# Side-chain recognition at the surface of a nuclear transport factor 2 family protein

The surface covered by the binder spans several strands, the neighboring loops and parts of the helices of a nuclear transport factor 2 family protein from Actinomycetes. The binder is a 67-residue miniprotein that presents two helices to this site. All structures here are predicted, and every verdict on binding is computed from their interfaces rather than measured.

Target sequence: MEIASQEVIRVASDWIMAGHARNGPLLASLSEELDPLSVFTFASASNSNLTLQELLGHLTDVIPCPVTESKPSGFQEGDLAWVVDNPNVDIPAAGKTSIRITVVLHRSGGEWRVVHGHLSEGVDHAEANLA

Starting binder sequence: SKTQAVINMLSAAYEKVKAEIEAVEKELAKAGGERKKRVEAKLRRLKRKAQEIKTLLIIYLFGKPPN

Predicted starting complex, target first:
């Protein structure tokens, strides 16, 4: 188990930024390519995961959400890696929102690609207790 | 897109609730006694509504839109 390489961190960061910038072509190039055993999934606040095709389609439907204070870090073991980040995103009307992101990467053919992304809003426990 | 249209509508709703919260917060600063309790209850309801709208914004911006 080692600290994630500079290349792993760069791929994860570019993937995160592409998603929030709604740059579908870039996000697709950094994601696991389609094959009969594609394992790509994206999880978020909704109750179902998205395939890569569904995520790419979604990017064409919505505006960008600027990201700030991105400081990704992670680990790798062989051809698998994971990267975590806790940036702010700027949501229309609501403004800066802290989110937690986990990205899982797989190395194949000498290239790292994202196979899983998970995005969740952080909830203050004091506010959740008032709900 | 239909998804973006919902985001725009939710954004407008959030701005309206935000403005209502600001007005009620000013009223709270002047309220005492039983009036203060009623204004505090209204403020809690408005903040809950704002959070509900924000949660929907996140779902539409980052997830699979609800059916």
């Amino acid at each position: 188990m080692e600290i994630a390489s500079q290349e792993v961190i760069r791929v994860a960061s570019d993937w995160i930024m592409a998603g929030h910038a709604r740059n579908g072509p870039l996000l697709a190039s950094l994601s696991e390519e389609l094959d009969p055993l594609s394992v790509f999934t994206f999880a978020s606040a909704s109750n179902s995961n998205l395939t890569l095709q569904e995520l790419l389609g979604h990017l064409t439907d919505v505006i960008p959400c600027p990201v700030t204070e991105s400081k990704p870090s992670g680990f790798q073991e062989g051809d698998l890696a994971w990267v975590v980040d806790n940036p702010n995103v700027d949501i229309p009307a609501a403004g800066k929102t802290s989110i937690r992101i986990t990205v899982v990467l797989h190395r194949s053919g000498g290239e790292w690609r994202v196979v899983h992304g998970h995005l969740s809003e952080g909830v203050d426990h004091a506010e959740a207790n008032l709900a | 897109s239909k998804t973006q249209a919902v985001i725009n509508m939710l954004s407008a709703a959030y701005e309206k609730v935000k403005a209502e919260i600001e007005a009620v917060e000013k009223e709270l600063a002047k309220a005492g006694g039983e009036r203060k309790k009623r204004v505090e209850a209204k403020l809690r309801r408005l903040k809950r509504k704002a959070q509900e709208i924000k949660t929907l914004l996140i779902i539409y911006l980052f997830g699979k839109p609800p059916n």

Each design makes one change to the parent sequence, the best binder so far, and is compared with it.

## Design 1: binder position 57

Changing L to R at position 57 has a strongly negative predicted effect. In the parent sequence, this leucine of the second helix rests against target I91. The arginine variant cannot be placed on the target with confidence, plausibly because a long, charged side chain is a poor partner for a hydrocarbon surface. Leucine stays.

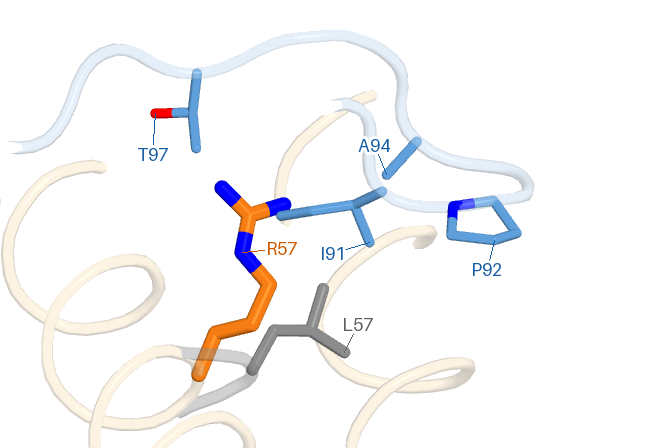
The L to R change at position 57 is shown near target I91, P92, A94 and T97, with the old side chain gray, the new one orange and target residues blue. Each close-up shows one of several predicted models, with close polar atoms joined by dashes; the text follows the consensus of the predictions, so the two can differ.

## Design 2: binder position 54

The change of K to E at position 54 is expected to reduce affinity sharply. From the second helix, the lysine lies against target A94 and T97 and hydrogen-bonds to T97. Glutamate yields no reliable complex. It is shorter, cannot donate a hydrogen bond and may be repelled by nearby target E121, so lysine is kept.

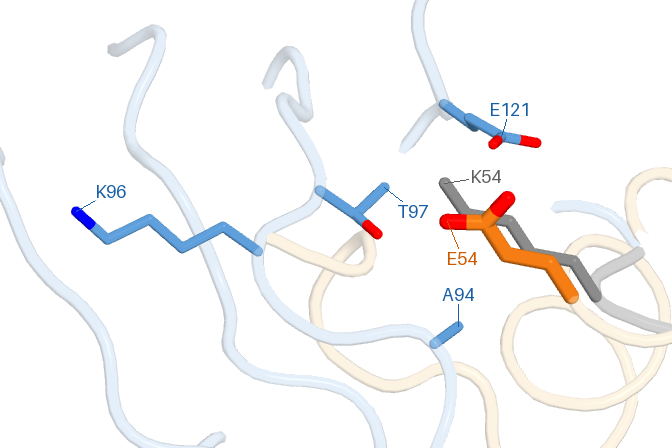
The K to E variant at position 54 is laid onto the earlier design's pose, beside target A94, K96, T97 and E121.

## Design 3: binder position 4

With Q to I at position 4, the predicted effect is neutral. This glutamine, early in the first helix, touches target I63 and hydrogen-bonds to its backbone. Isoleucine leans on target D61 instead, while binder S1 loses its packing with D61, and binder T3 and I7 lose theirs with target V62. These contacts appear dispensable, but the change brings no gain and is dropped.

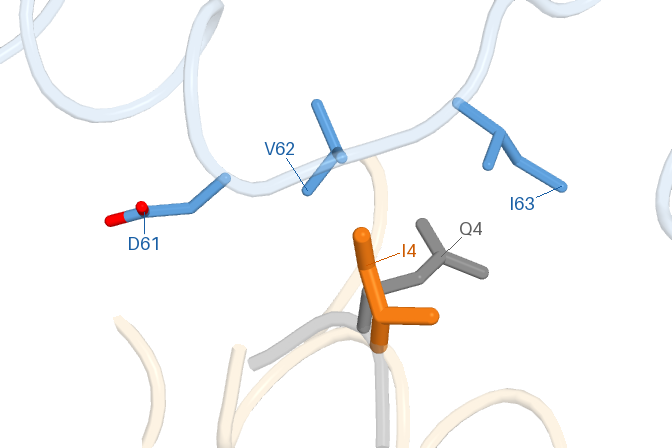
The Q to I change at position 4 is shown with target D61, V62 and I63.

## Design 4: binder position 61

A large loss of affinity is expected from L to A at position 61. Near the end of the second helix, the leucine nestles among target C65, I91 and P92, while its backbone hydrogen-bonds to target R22 and H58. With alanine, the binding geometry becomes uncertain. Alanine has the same backbone groups, which points to the missing nonpolar bulk as the cause. Leucine is retained.

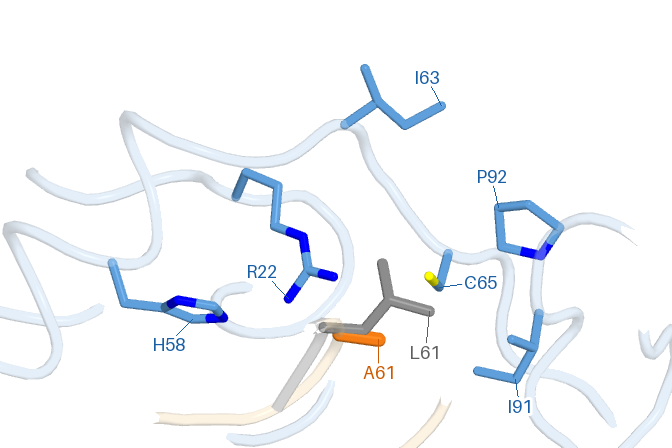
The L to A change at position 61 is shown among target R22, H58, I63, C65, I91 and P92.

## Design 5: binder position 14

For Y to H at position 14, the predicted effect is negative. The tyrosine extends from the first helix to cover target A93 and A94. Histidine gives no dependable placement, perhaps because its smaller, more polar ring covers these alanines less well. The parent sequence stands.

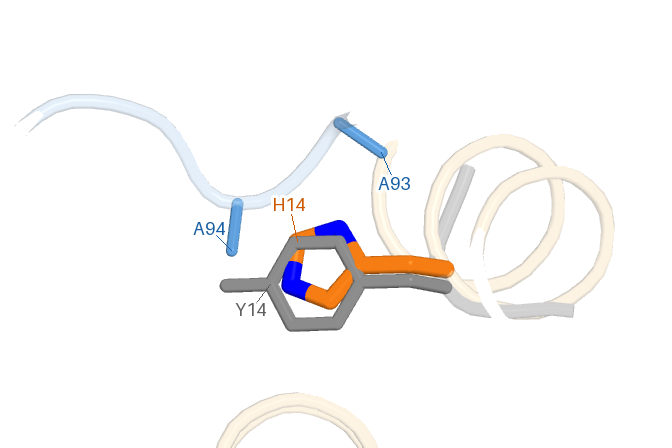
The Y to H change at position 14 is shown beside target A93 and A94.

## Design 6: binder position 58

Changing I to G at position 58 is expected to reduce affinity greatly. The isoleucine packs against target I91 and E121, and the glycine variant has no well-defined bound arrangement. Glycine removes the side chain and also tends to destabilize helices, so both the interface and the second helix may suffer. Isoleucine stays.

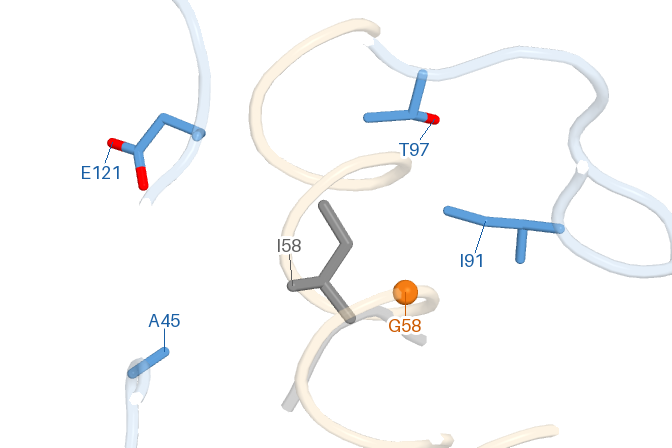
The I to G change at position 58 is shown with target A45, I91, T97 and E121.

## Design 7: binder position 59

The change of I to V at position 59 is expected to leave affinity about the same. Both side chains reach from the second helix to A45 in a target loop. Isoleucine's extra carbon seems to add little to this contact, and the parent sequence is unchanged.

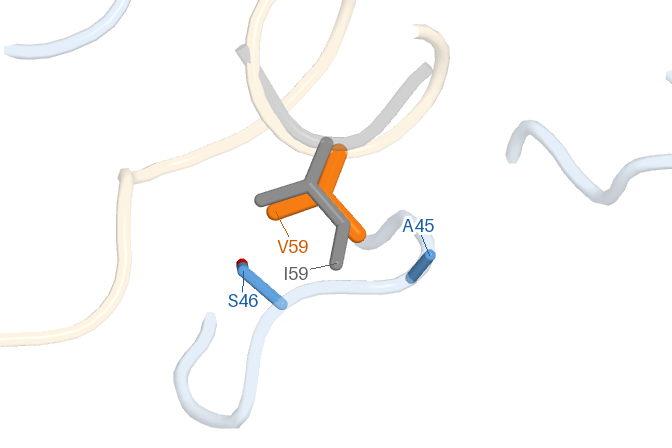
The I to V change at position 59 is shown next to target A45 and S46.

## Design 8: binder position 18

Changing K to Q at position 18 has no appreciable predicted effect. The lysine, in the first helix, only grazes target A93, and glutamine makes no lasting contact. Elsewhere, binder Q51 gains a hydrogen bond to target E121, without evident benefit. Position 18 appears peripheral, and the change is not adopted.

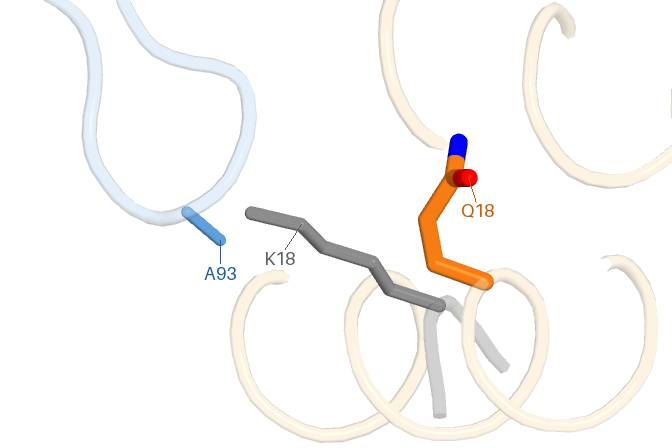
The K to Q change at position 18 is shown near target A93.

## Design 9: binder position 54

The predicted effect of K to N at position 54 is negative. No trustworthy complex replaces the one in which lysine contacts target A94 and T97. Asparagine can donate hydrogen bonds but is probably too short to reproduce these contacts. Its milder penalty compared with glutamate suggests that both reach and charge matter, and lysine remains.

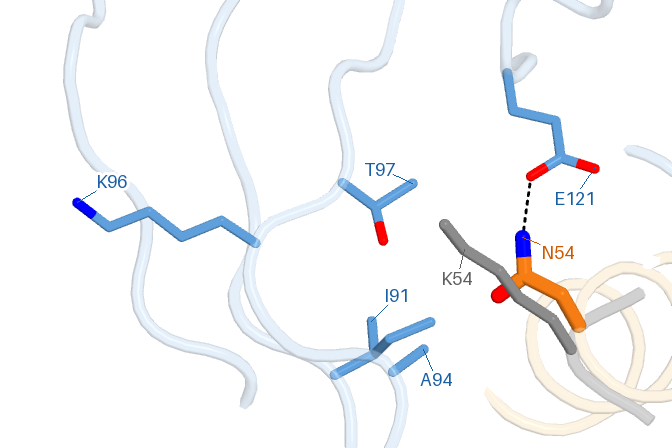
The K to N change at position 54 is shown with target I91, A94, K96, T97 and E121.

## Design 10: binder position 14

With V in place of Y at position 14, affinity is expected to fall. Tyrosine's contact with target A93 and A94 gives way to an uncertain binding mode. Valine is nonpolar yet fares much like histidine, so a broad, far-reaching ring may matter more than hydrophobicity alone. Tyrosine is kept.

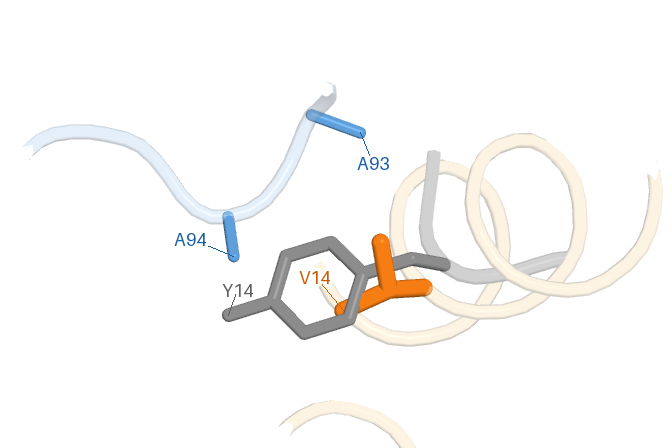
The Y to V change at position 14 is shown beside target A93 and A94.

## Design 11: binder position 11

Changing S to W at position 11 has a very negative predicted effect. The serine, in the first helix, only brushes target P92 and A93, and the tryptophan variant finds no convincing fit. A light contact need not mean spare room, and the large indole probably crowds this target loop. Serine stays.

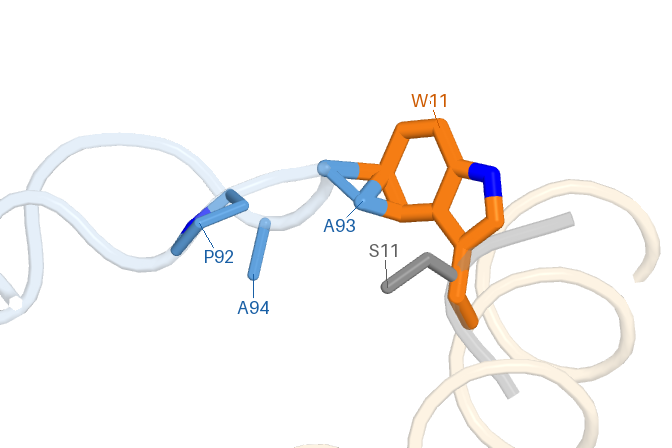
The S to W change at position 11 is shown with target P92, A93 and A94.

## Design 12: binder position 61

The change of L to N at position 61 is expected to reduce affinity severely. Leucine's seat among target C65, I91 and P92 has no reliably modelled counterpart in the variant. Asparagine is closer to leucine in size than alanine is, but its amide is polar. Together, the two variants suggest a need for both bulk and nonpolar character, so leucine remains.

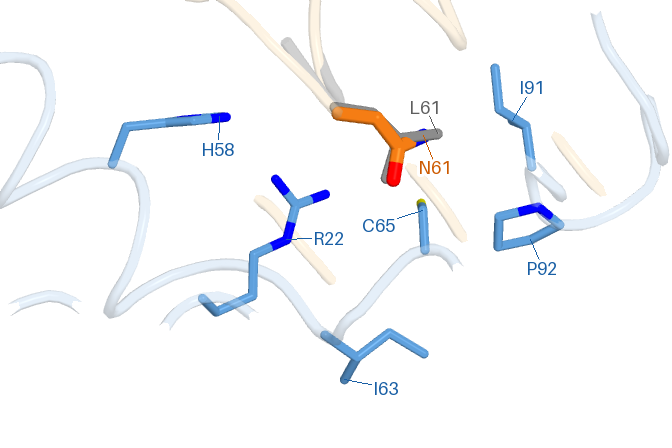
The L to N change at position 61 is shown among target R22, H58, I63, C65, I91 and P92.

## Design 13: binder position 7

For I to V at position 7, expected affinity is essentially unchanged. The isoleucine in the first helix rests on target V62, whereas valine just skims target P92. Elsewhere, binder R44 gains contact with target L130, binder T55 hydrogen-bonds to target E121, and binder K54 meets target I91 as binder L57 leaves it. These shifts may offset one another, and the change is not carried forward.

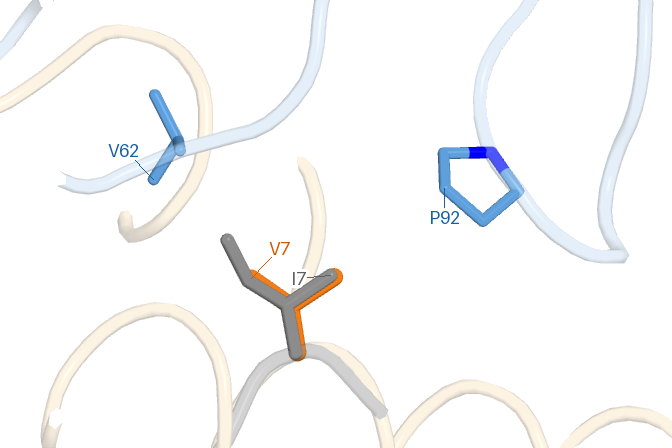
The I to V change at position 7 is shown with target V62 and P92.

## Design 14: binder position 11

Affinity is expected to drop with S to N at position 11. Serine sits lightly against target P92 and A93, while asparagine leaves the binder's placement in doubt. The penalty is smaller than with tryptophan, consistent with a tight space in which more bulk costs more. Serine is retained.

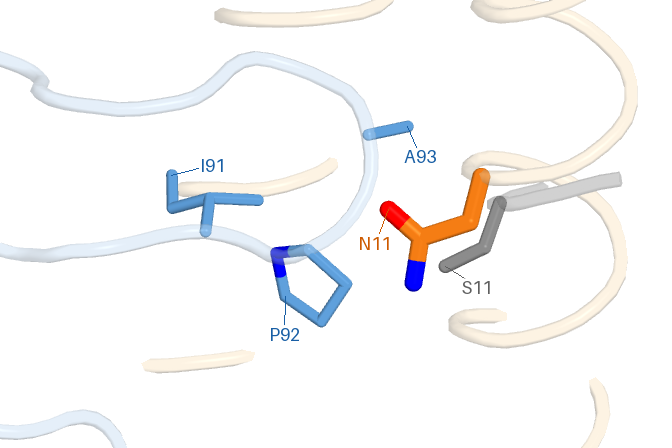
The S to N change at position 11 is shown near target I91, P92 and A93.

## Design 15: binder position 59

Changing I to D at position 59 has a positive predicted effect. Aspartate keeps isoleucine's contact with target A45 and adds hydrogen bonds to the backbone and side chain of target S46. A short carboxylate suits a loop that offers an amide and a hydroxyl, groups that neither isoleucine nor valine can hydrogen-bond to with its side chain.

Binder Q51 also gains a hydrogen bond to target E121, and the backbone of binder G63 gains one to target H58, while binder F62 loses contact with target I91. The bonds to S46 are the likeliest source of the gain. This design becomes the parent sequence.

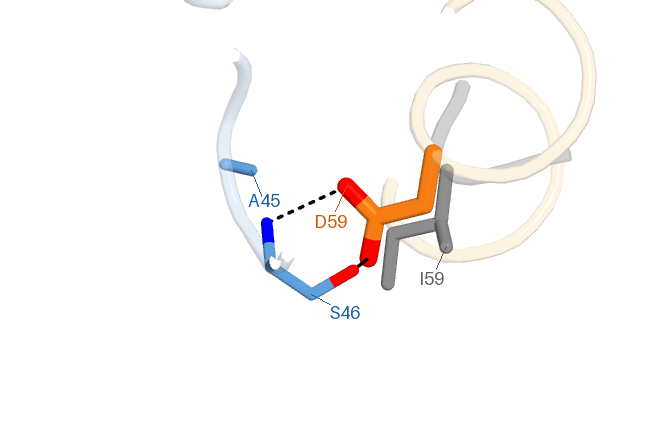
The I to D change at position 59 is shown next to target A45 and S46.

## Design 16: binder position 51

The change of Q to R at position 51 is expected to enhance affinity. From the second helix, glutamine hydrogen-bonds to target E121, whereas arginine forms salt bridges with both E121 and E127. Its greater reach and positive charge appear to complement this acidic patch. R51 joins D59 in the parent sequence.

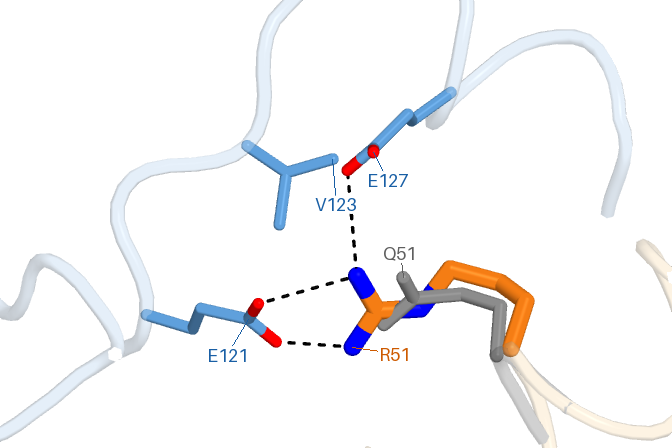
The Q to R change at position 51 is shown with target E121, V123 and E127.

## Design 17: binder position 4

With Q to R at position 4, the predicted effect is negative. Glutamine's packing and hydrogen bond with target I63 give way to glancing contacts along target T60 to I63. Binder T3 shifts from target V62 to D61, binder S1 loses its packing with D61, and binder R48 leaves target A131. Meanwhile, binder F62 regains target I91 and the backbone of binder Y60 bonds to target H58.

Isoleucine gave up the same hydrogen bond to I63 without penalty, so the contacts do not clearly explain this result. Glutamine stays.

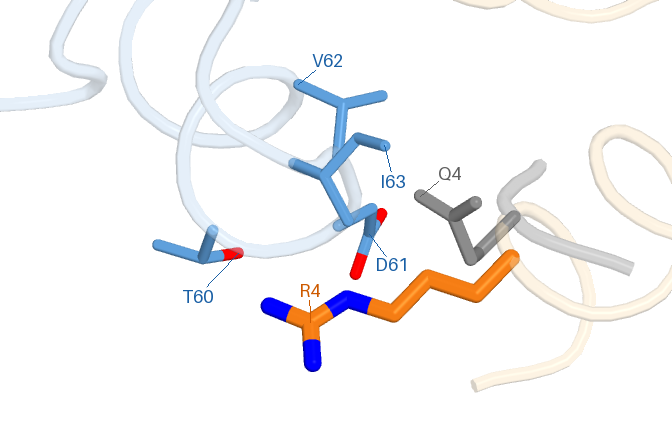
The Q to R change at position 4 is shown with target T60, D61, V62 and I63.

## Design 18: binder position 62

Changing F to Y at position 62 is expected to enhance affinity. At the end of the second helix, phenylalanine packs against target H20, C65 and L119. Tyrosine lets go of C65, keeps H20 and L119, and adds a hydrogen bond to H20. Its hydroxyl probably gives the histidine a polar partner while the ring preserves the packing. Elsewhere, the backbone of binder Y60 bonds to target H58, and binder R48 loses contact with target A131. The change is kept.

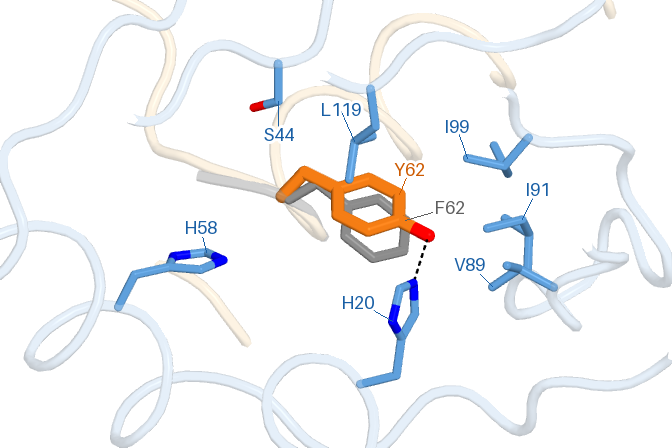
The F to Y change at position 62 is shown among target H20, S44, H58, V89, I91, I99 and L119.

## What the target wants from a binder

The best design is the last, which combines I to D at position 59, Q to R at position 51 and F to Y at position 62. Its interface is modelled with confidence, and its predicted binding is far better than that of the starting sequence.

Final binder sequence: SKTQAVINMLSAAYEKVKAEIEAVEKELAKAGGERKKRVEAKLRRLKRKAREIKTLLIDYLYGKPPN

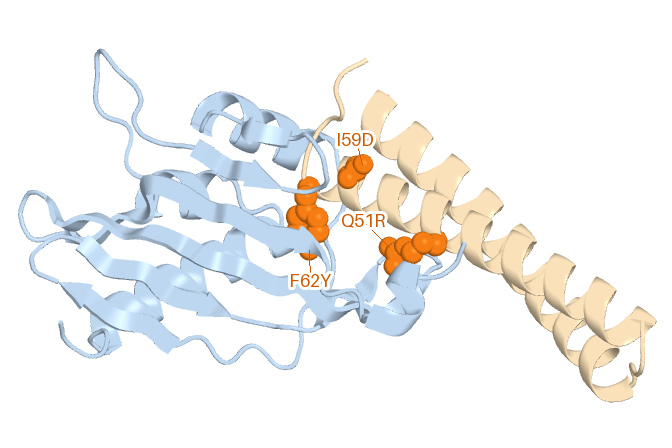
The final complex is shown with the target in pale blue, the binder in pale orange and the side chains that differ from the start as orange spheres.

The predictions favor a nonpolar core on the binder's second helix, with L57, I58 and L61 gathered around target I91. Around it, they favor polar groups matched to specific partners: binder R51 for target E121 and E127, binder D59 for target S46, and the hydroxyl-bearing ring of binder Y62 for target H20. Binder K54 is best kept long and positive, since it reaches target T97 and, in the final model, also forms a salt bridge with E121.

On the first helix, the predictions favor a large aromatic residue at position 14 over target A93 and A94, and a small one at position 11. Binder positions 4, 7 and 18 tolerate some substitution, although arginine at 4 is disfavored. The changes to avoid are those that shrink the core or make it polar, shorten the side chain at 14 or 54, put a negative charge at 54, or add bulk at 11.